# Editing a nanobody against a Thiomonas PIN domain protein

The surface covered by this nanobody, on a PIN domain-containing protein from an unclassified Thiomonas, was mostly helical. It held a patch of leucine, valine and phenylalanine side chains, bordered by acidic residues and arginines on the helices and adjoining loops. All structures here were predicted, and every binding outcome was computed from their interfaces rather than measured.

Target sequence: MSEGWVLDSNVVLDWLVFNDASMHEPAARLRAGHARWLICPAMRVELEDVVTRPAFARRGDFGAALRALFDTRAQLLADPTTDARLRCRDVDDQVFVDLALQHRAALLLTRDRALLELAPQAAARGLRIARPDALAPIR

Starting nanobody: QVQLVESGGGLVQVGGSLRLSCVVSGSSFNFYVAGWYRQAPGKRREMVADILTYRDPNYAGSVKGRFTISRDNAKKTSYLQMNNVKPEDTGVYYCRLERFGDYWGQGTQVTVSS

Structure prediction before any mutation:
């Protein structure tokens, strides 16, 4: 079974909306089925809200593309329990750590300093927290 | 938990320049839209500029080419650089951040005089 990955919302936006070069390698692995993108309803709701806000909608209609991406590349899990094992100082980002730890994800991709600060403690639990560009091209 | 404090407002001569700042506390890099809005007396609050994270700035037609929105992550500060100001730029300027909801500052007054 391929390893599970959690992506914070900015990383998904880099992938879907901005076509950011840092997501080239992670996205290729997800499209090839070498990793499973793990999501929950709370994360889905956040992304759906963001891409429909006027500032993002001016760039394009990403709602249908986002739903297609969820349907073809993501494994939808239940929202994680509220009993956090590692506490993130940014409460809005707690769901990403909780989902990753509760489902034994191998990787949490993020640019958020609050999540990256947890990297040593997450590593002790088998979870790598890293920026997308930390994935070297090794195909 | 997010608080926004605007500063840099005041009196400026027509054709002059002013730089507004919005210091953000309790924020992370996860806010998806940062913006500046203004309200002149007797008018509705209108968008002046917004930016998607650090890219794709967008401006109201009336300020395009004169104003620049930017952000400094190290200082947790959003900026509006106002150049070649006009009398119609007079008003209260508000910074705005968006994620799950809208966060607004209390506003800073800009008055353009001849």
């Amino acid at each position: 079974m391929s390893e599970g990955w959690v992506l914070d919302s900015n990383v998904v936006l880099d992938w879907l909306v901005f076509n950011d070069a840092s997501m080239h390698e992670p996205a290729a692995r997800l499209r090839a089925g070498h990793a499973r993108w793990l999501i929950c309803p709370a994360m889905r709701v956040e992304l759906e809200d963001v891409v429909t806000r006027p500032a993002f909608a001016r760039r394009g209609d990403f709602g249908a593309a986002l739903r297609a991406l969820f349907d073809t590349r993501a494994q939808l899990l239940a929202d994680p329990t509220t009993d956090a094992r590692l506490r993130c100082r940014d409460v809005d980002d707690q769901v990403f750590v909780d989902l990753a730890l509760q489902h034994r994800a191998a990787l949490l991709l993020t640019r958020d300093r609050a999540l990256l600060e947890l990297a040593p403690q997450a590593a002790a639990r088998g979870l790598r927290i890293a920026r997308p560009d930390a994935l070297a091209p090794i195909r | 938990q997010v608080q926004l404090v605007e500063s840099g407002g005041g009196l400026v001569q027509v054709g002059g320049s002013l730089r507004l700042s919005c210091v953000v506390s309790g924020s992370s890099f996860n806010f998806y839209v940062a913006g500046w809005y203004r309200q002149a007396p007797g008018k509705r609050r209108e968008m002046v500029a917004d930016i998607l994270t650090y890219r794709d700035p967008n401006y109201a037609g009336s300020v395009k080419g004169r104003f620049t929105i930017s952000r400094d992550n190290a200082k947790k500060t959003s900026y509006l650089q106002m150049n070649n100001v006009k009398p119609e730029d007079t008003g209260v300027y508000y910074c705005r951040l968006e994620r799950f909801g809208d966060y607004w500052g209390q506003g800073t007054q800009v008055t353009v005089s001849s």

Residues are numbered sequentially along each chain, not by an antibody scheme, and CDR1, CDR2 and CDR3 are the binder's variable loops. Each variant was made from, and compared with, the template, meaning the best design up to that point. Target residues are always marked as such; all others are the binder's.

(1) Y32R+L52G gave a large predicted loss. In the template, Y32 of CDR1 lay among target S9, N10, L13, V50 and F56 and hydrogen-bonded to target E46, while L52 of CDR2 rested on target F18, A55 and F56. The variant could not be placed reliably. Adding a charge and removing a side chain probably both disturbed this largely nonpolar packing.

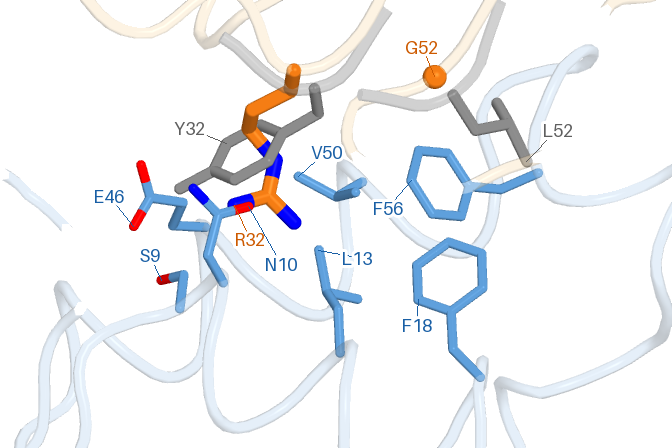
Y32R+L52G laid onto the template's pose, with old side chains in gray, new ones in orange and target residues, including L13, F18, E46 and F56, in blue. These views use one predicted model apiece and draw its polar contacts as dashes; a bond that most other predictions lack is treated as absent in the text.

(2) For F29S+N30P+R55G, the predicted effect was strongly negative. In CDR1, S29 gained a hydrogen bond to target D112, but proline gave up those of N30 to target N10, D93 and D112. In CDR2, glycine erased the salt bridges from R55 to target D14 and D20. The lost polar contacts plausibly outweighed the new ones.

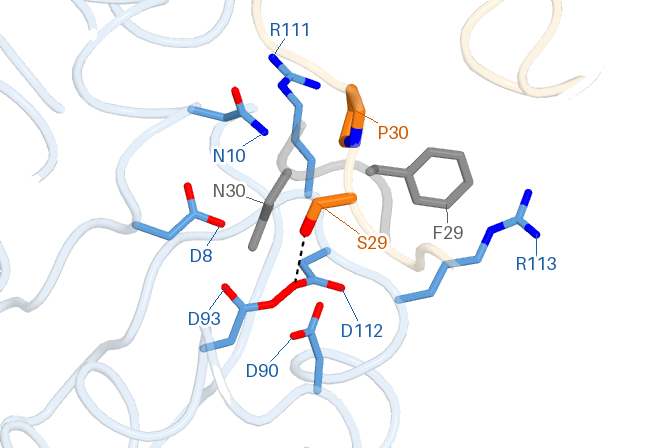
F29S and N30P beside target N10, D93 and D112.

(3) D50S brought a predicted loss. D50 in CDR2 had formed a salt bridge with target R58, which the neutral serine hardly reached, and binder N58 also lost its contact with that arginine. This single edit suggested that a negative charge was useful here.

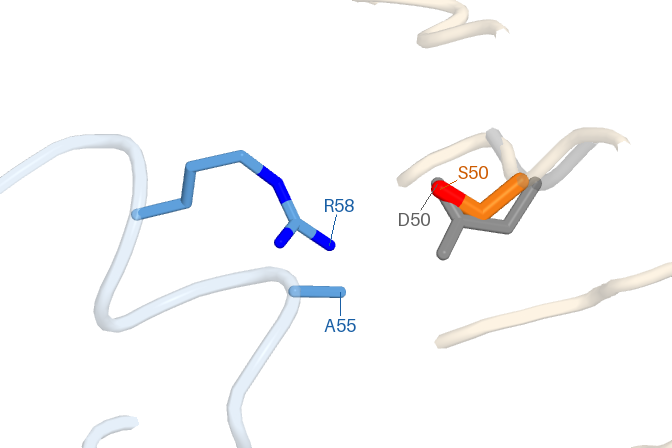
D50S with target A55 and R58.

(4) A large predicted loss followed D50P+L52M. With no trustworthy pose, the new contacts were unknown. Proline could not keep the bridge from D50 to target R58 and may have distorted the strand, while methionine offered the nonpolar patch a more flexible chain than leucine.

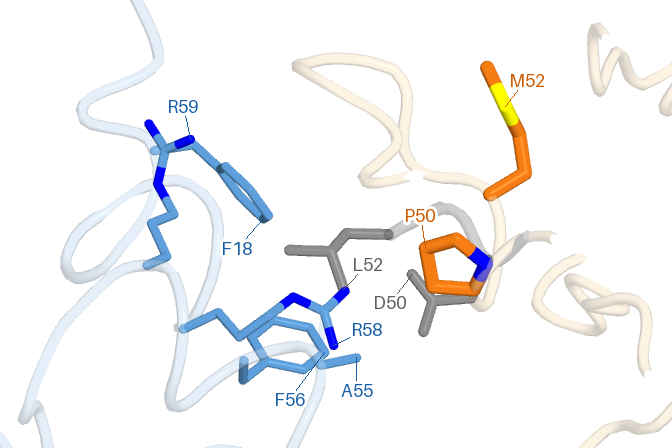
D50P+L52M laid onto the template's pose, near target F18, F56, R58 and R59.

(5) T53L+N58S+F100R produced a predicted gain and became the template. In CDR2, T53 had only grazed target N10, whereas leucine lay against target L13, D14 and F18; S58 gave up the contact with target R58. In CDR3, R100 kept the phenylalanine's packing against target E46 and D92 and added a salt bridge to that glutamate. Better nonpolar coverage and better charge matching may both have contributed.

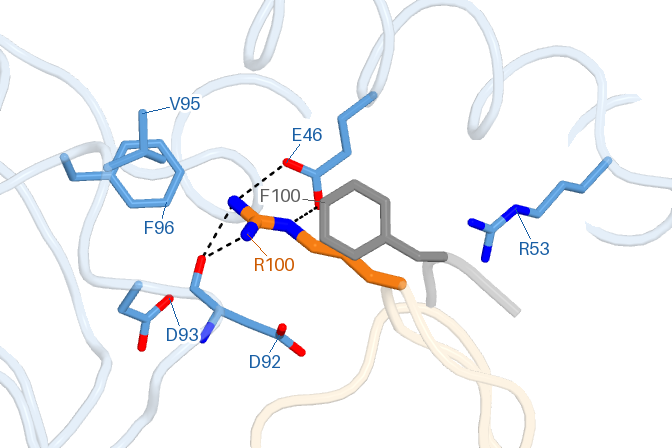
F100R among target E46, R53, D92 and D93.

(6) The predicted effect of Y32D+L52Y was strongly negative. No dependable pose emerged. Aspartate probably could not fill the space Y32 had occupied beside target L13, V50 and F56, and tyrosine may have been too bulky where L52 had met target A55, F56 and R59.

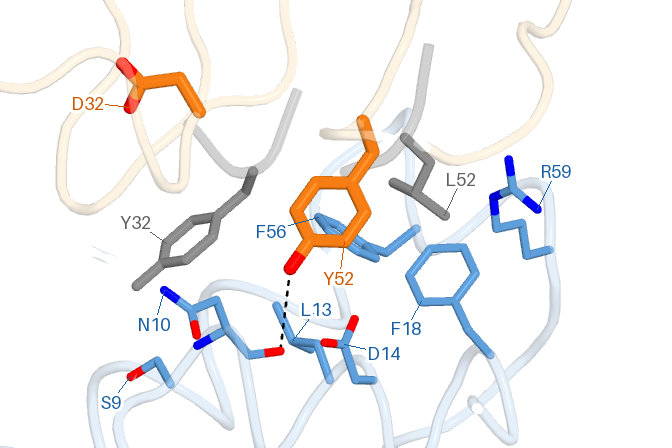
Y32D+L52Y with target N10, L13, F18 and F56.

(7) E98S alone caused a large predicted loss. The salt bridge from E98 in CDR3 to target R53 became a hydrogen bond, and several CDR2 contacts with target R59 disappeared. Serine thus seemed a poor substitute for a full negative charge, which may also have steadied the wider pose.

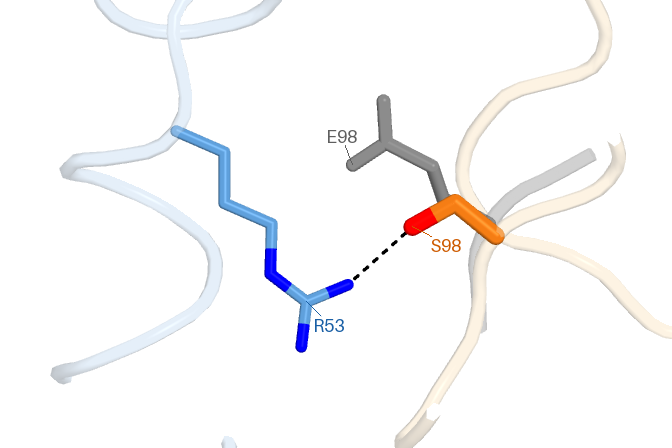
E98S next to target R53.

(8) With N30P, the predicted effect was negative. N30 had hydrogen-bonded to target N10 and D112, but proline merely brushed the former. Proline cannot donate a hydrogen bond and restricts the backbone, and a new salt bridge from binder R99 to target D112 apparently did not compensate.

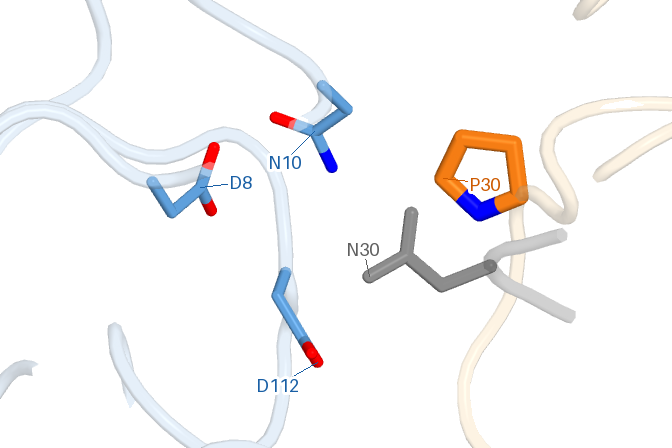
N30P near target D8, N10 and D112.

(9) R100Y led to a predicted loss. Tyrosine still lay against target E46 and D92, but offered the glutamate a hydrogen bond in place of a salt bridge. Since little else changed, positive charge appeared to suit this acidic corner, consistent with variant 5.

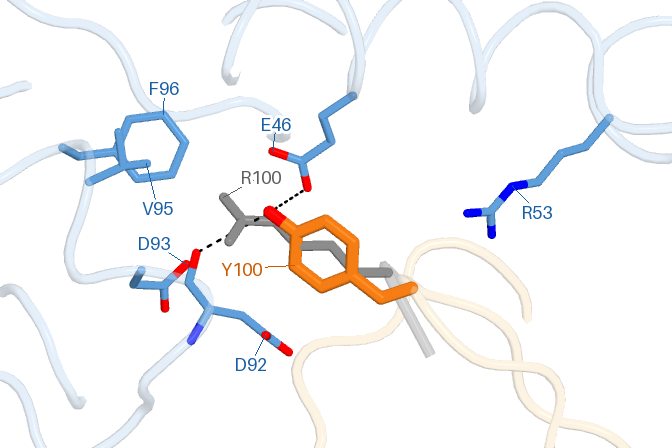
R100Y beside target E46, R53 and D92.

(10) F29S+D102S yielded a predicted gain, and both edits were carried forward. F29 had made no lasting contact, while S29 hydrogen-bonded to target D112. Position 102 in CDR3 had no steady partner in either the template or the variant. Elsewhere, framework M47 settled against target R58, and N30 lost its bond to target N10. The new serine bond may have helped, but neither edit was tested alone.

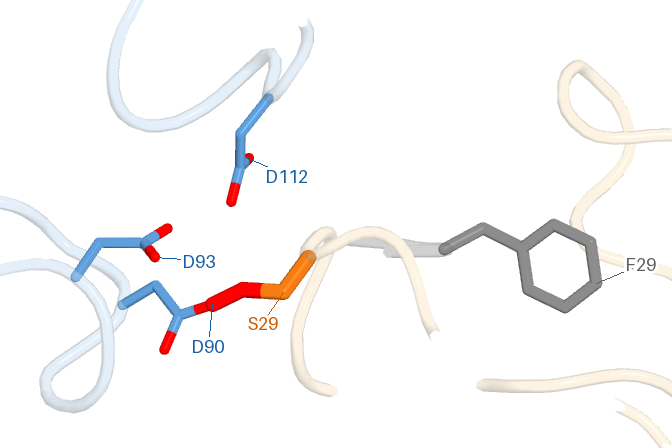
F29S near target D90, D93 and D112, with the old binder laid onto the new pose.

(11) For Y54N the predicted effect was positive, making this variant the template. Neither side chain at this CDR2 position held a steady contact, so direct interactions did not explain the result. Neighbouring L53 now reached target V17, perhaps through a small adjustment of the loop.

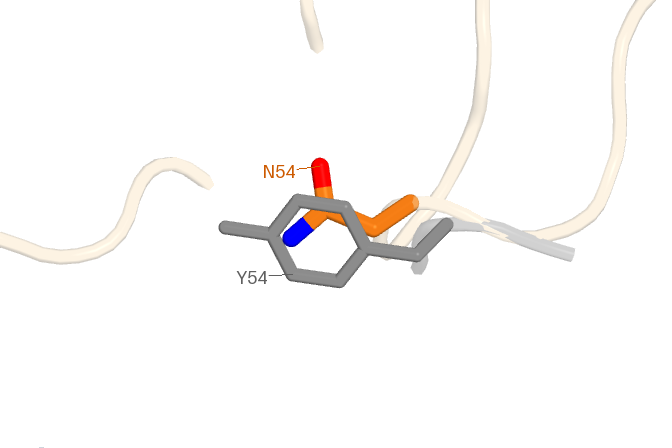
Y54N, with no target residue close enough to be drawn.

(12) F31Y+L52F+D56E resulted in a large predicted loss. Position 31 in CDR1 only skimmed target N10 either way. F52 extended to target V17 and F18, while E56 in CDR2 kept the salt bridge to target R59 but lost the backbone bond to it and the packing against target F18. Binder Y32 and V33 also shed contacts, so the larger side chains may have unseated their neighbours.

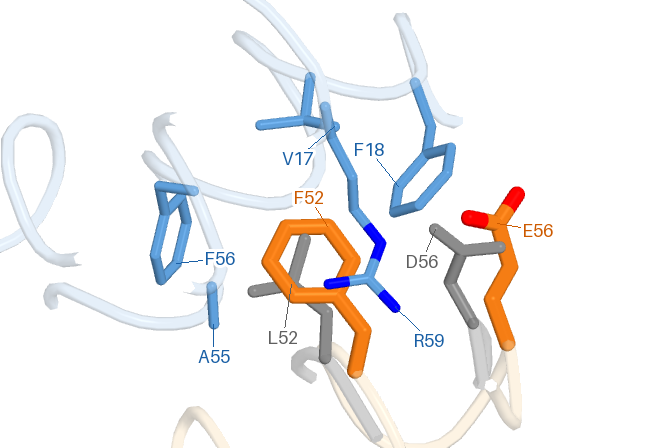
L52F and D56E among target V17, F18, F56 and R59.

(13) N30D+V33T+L53R had a strongly negative predicted effect. D30 lost the asparagine's contact with target D112, possibly through repulsion, whereas T33 in CDR1 still met target A55 and F56. Binder R53 formed a salt bridge with target D14, but binder R55 lost its own. The new arginine also abandoned most of leucine's nonpolar contacts and approached the like charge of target R111, probably a poor exchange.

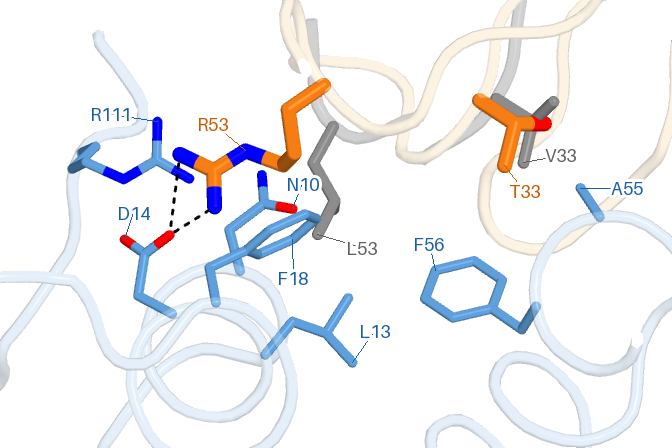
V33T and L53R with target D14, F18, F56 and R111.

(14) A predicted loss came with N30M+R55H. M30 lay against target N10 and R111 and made a backbone hydrogen bond to target D112, where N30 had packed. H55 stayed on target F18 but replaced the salt bridges to target D14 and D20 with hydrogen bonds. Histidine is mostly neutral, so lost charge was a plausible cause, alongside reduced packing by L53.

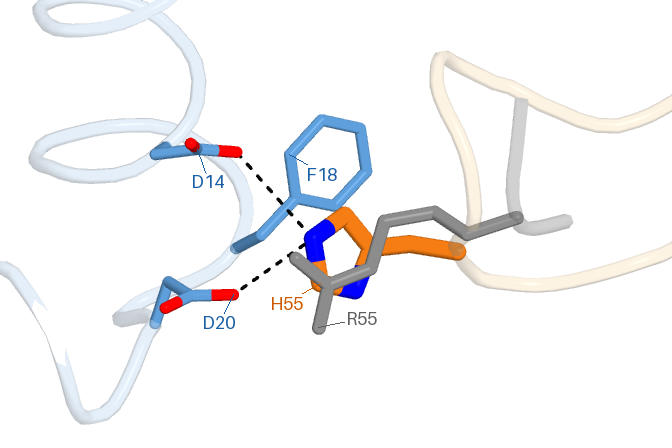
R55H beside target D14, F18 and D20.

(15) Y32E+D50S+R100G gave a large predicted loss. The variant found no reliable pose. It lacked the aromatic ring of Y32, the acid that had paired with target R58 and R59, and the arginine that had paired with target E46. D50S had been costly alone, but the share of each edit here was unknown.

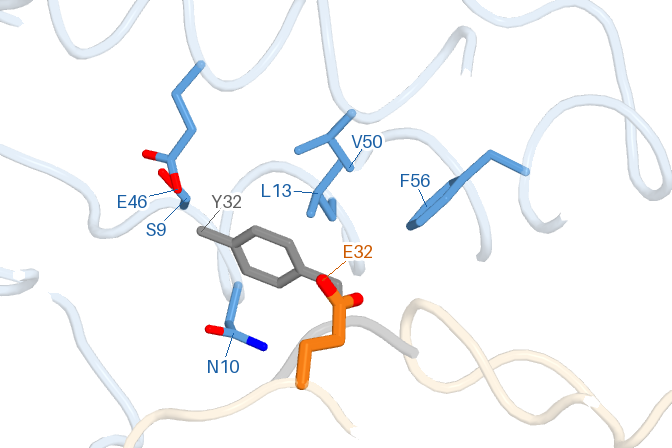
Y32E laid onto the template's pose, among target L13, E46, V50 and F56.

(16) With L52I+R55L, the predicted effect was strongly negative. The binder's placement was too uncertain to read contacts from. Leucine could not reproduce the bridges from R55 to target D14 and D20, and isoleucine, branching nearer the backbone, may have fitted target A55 and F56 less well than L52.

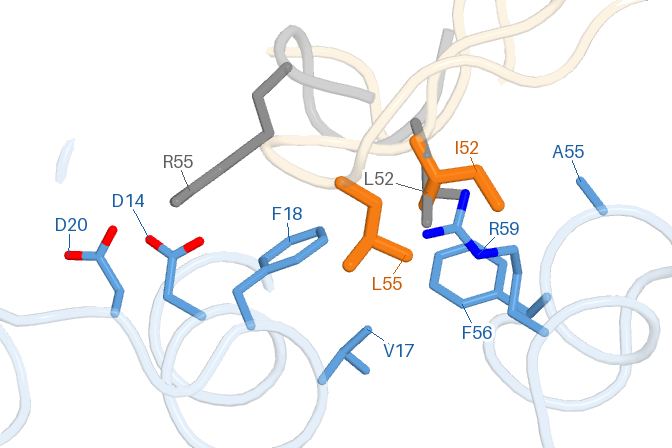
L52I+R55L near target D14, F18, D20 and F56.

(17) L52Y+L53Y+R99Y brought a large predicted loss. Y52 touched target F18 instead of target A55, F56 and R59, and Y53 kept none of leucine's packing. In CDR3, R99 had bridged to target D90 and D93, whereas tyrosine only brushed target V50 and R53. Both nonpolar fit and charge pairing seemed to suffer.

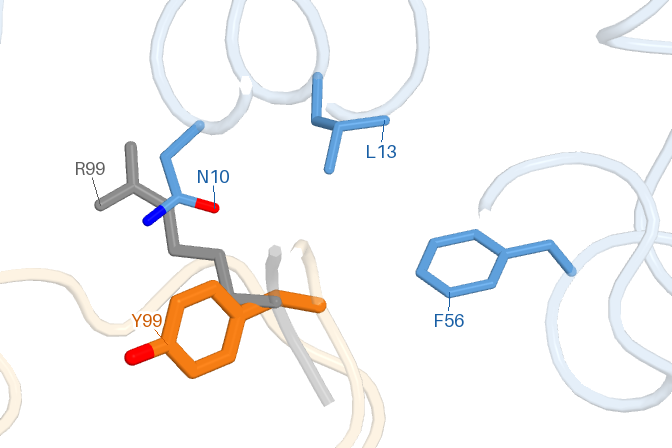
R99Y with target N10, L13 and F56, the old binder laid onto the new pose.

(18) The predicted effect of L52W+D56W was strongly negative. Both tryptophans found packing partners, including target F56, but the salt bridge from D56 to target R59 was gone. Binder Y32 and V33 lost their hold on target F56, suggesting that the big rings crowded CDR1 away from it.

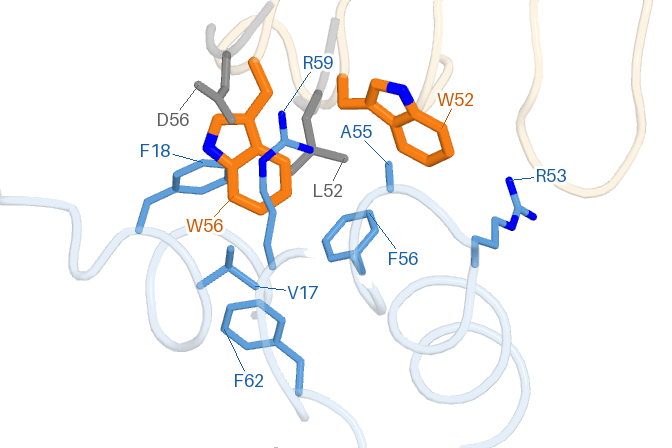
L52W+D56W among target V17, F18, A55, F56 and R59.

The best design overall was variant 11, which carried F29S+T53L+Y54N+N58S+F100R+D102S. It showed a large predicted gain over the start, and its interface was modelled with confidence.

Final nanobody: QVQLVESGGGLVQVGGSLRLSCVVSGSSSNFYVAGWYRQAPGKRREMVADILLNRDPSYAGSVKGRFTISRDNAKKTSYLQMNNVKPEDTGVYYCRLERRGSYWGQGTQVTVSS

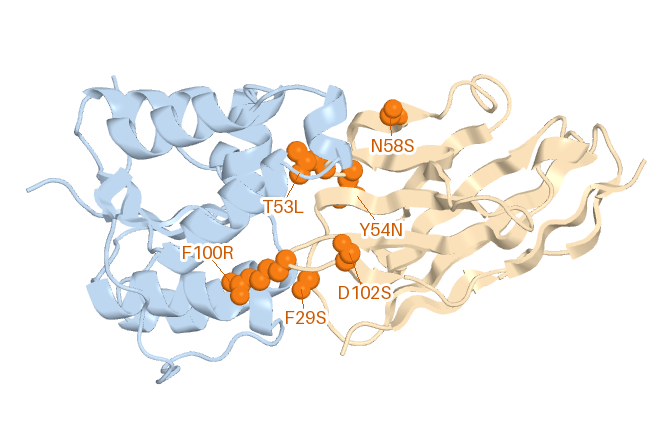
The final complex, with the target in pale blue, the binder in pale orange and side chains that differ from the start as orange spheres.

Against this target, the predictions favored a closely fitted nonpolar centre: Y32 beside target L13, V50 and F56, V33 and L52 on target A55 and F56, and L53 across target L13, V17 and F18. Every variant that changed Y32 or L52 suffered a large predicted loss, although neither position was edited alone.

Around that centre, they favored complementary charges. Acids suited position 98, facing target R53, and positions 50 and 56, near target R58 and R59. Arginines suited position 55 by target D14 and D20, position 99 by target D90 and D93, and position 100 by target E46. Single edits gave the clearest support for D50, E98 and R100, and for asparagine over tyrosine at position 54. The predictions argued against neutralizing these salt bridges or placing proline at position 30, and, less directly, against charge at positions 32 and 53 or aromatic bulk at position 52.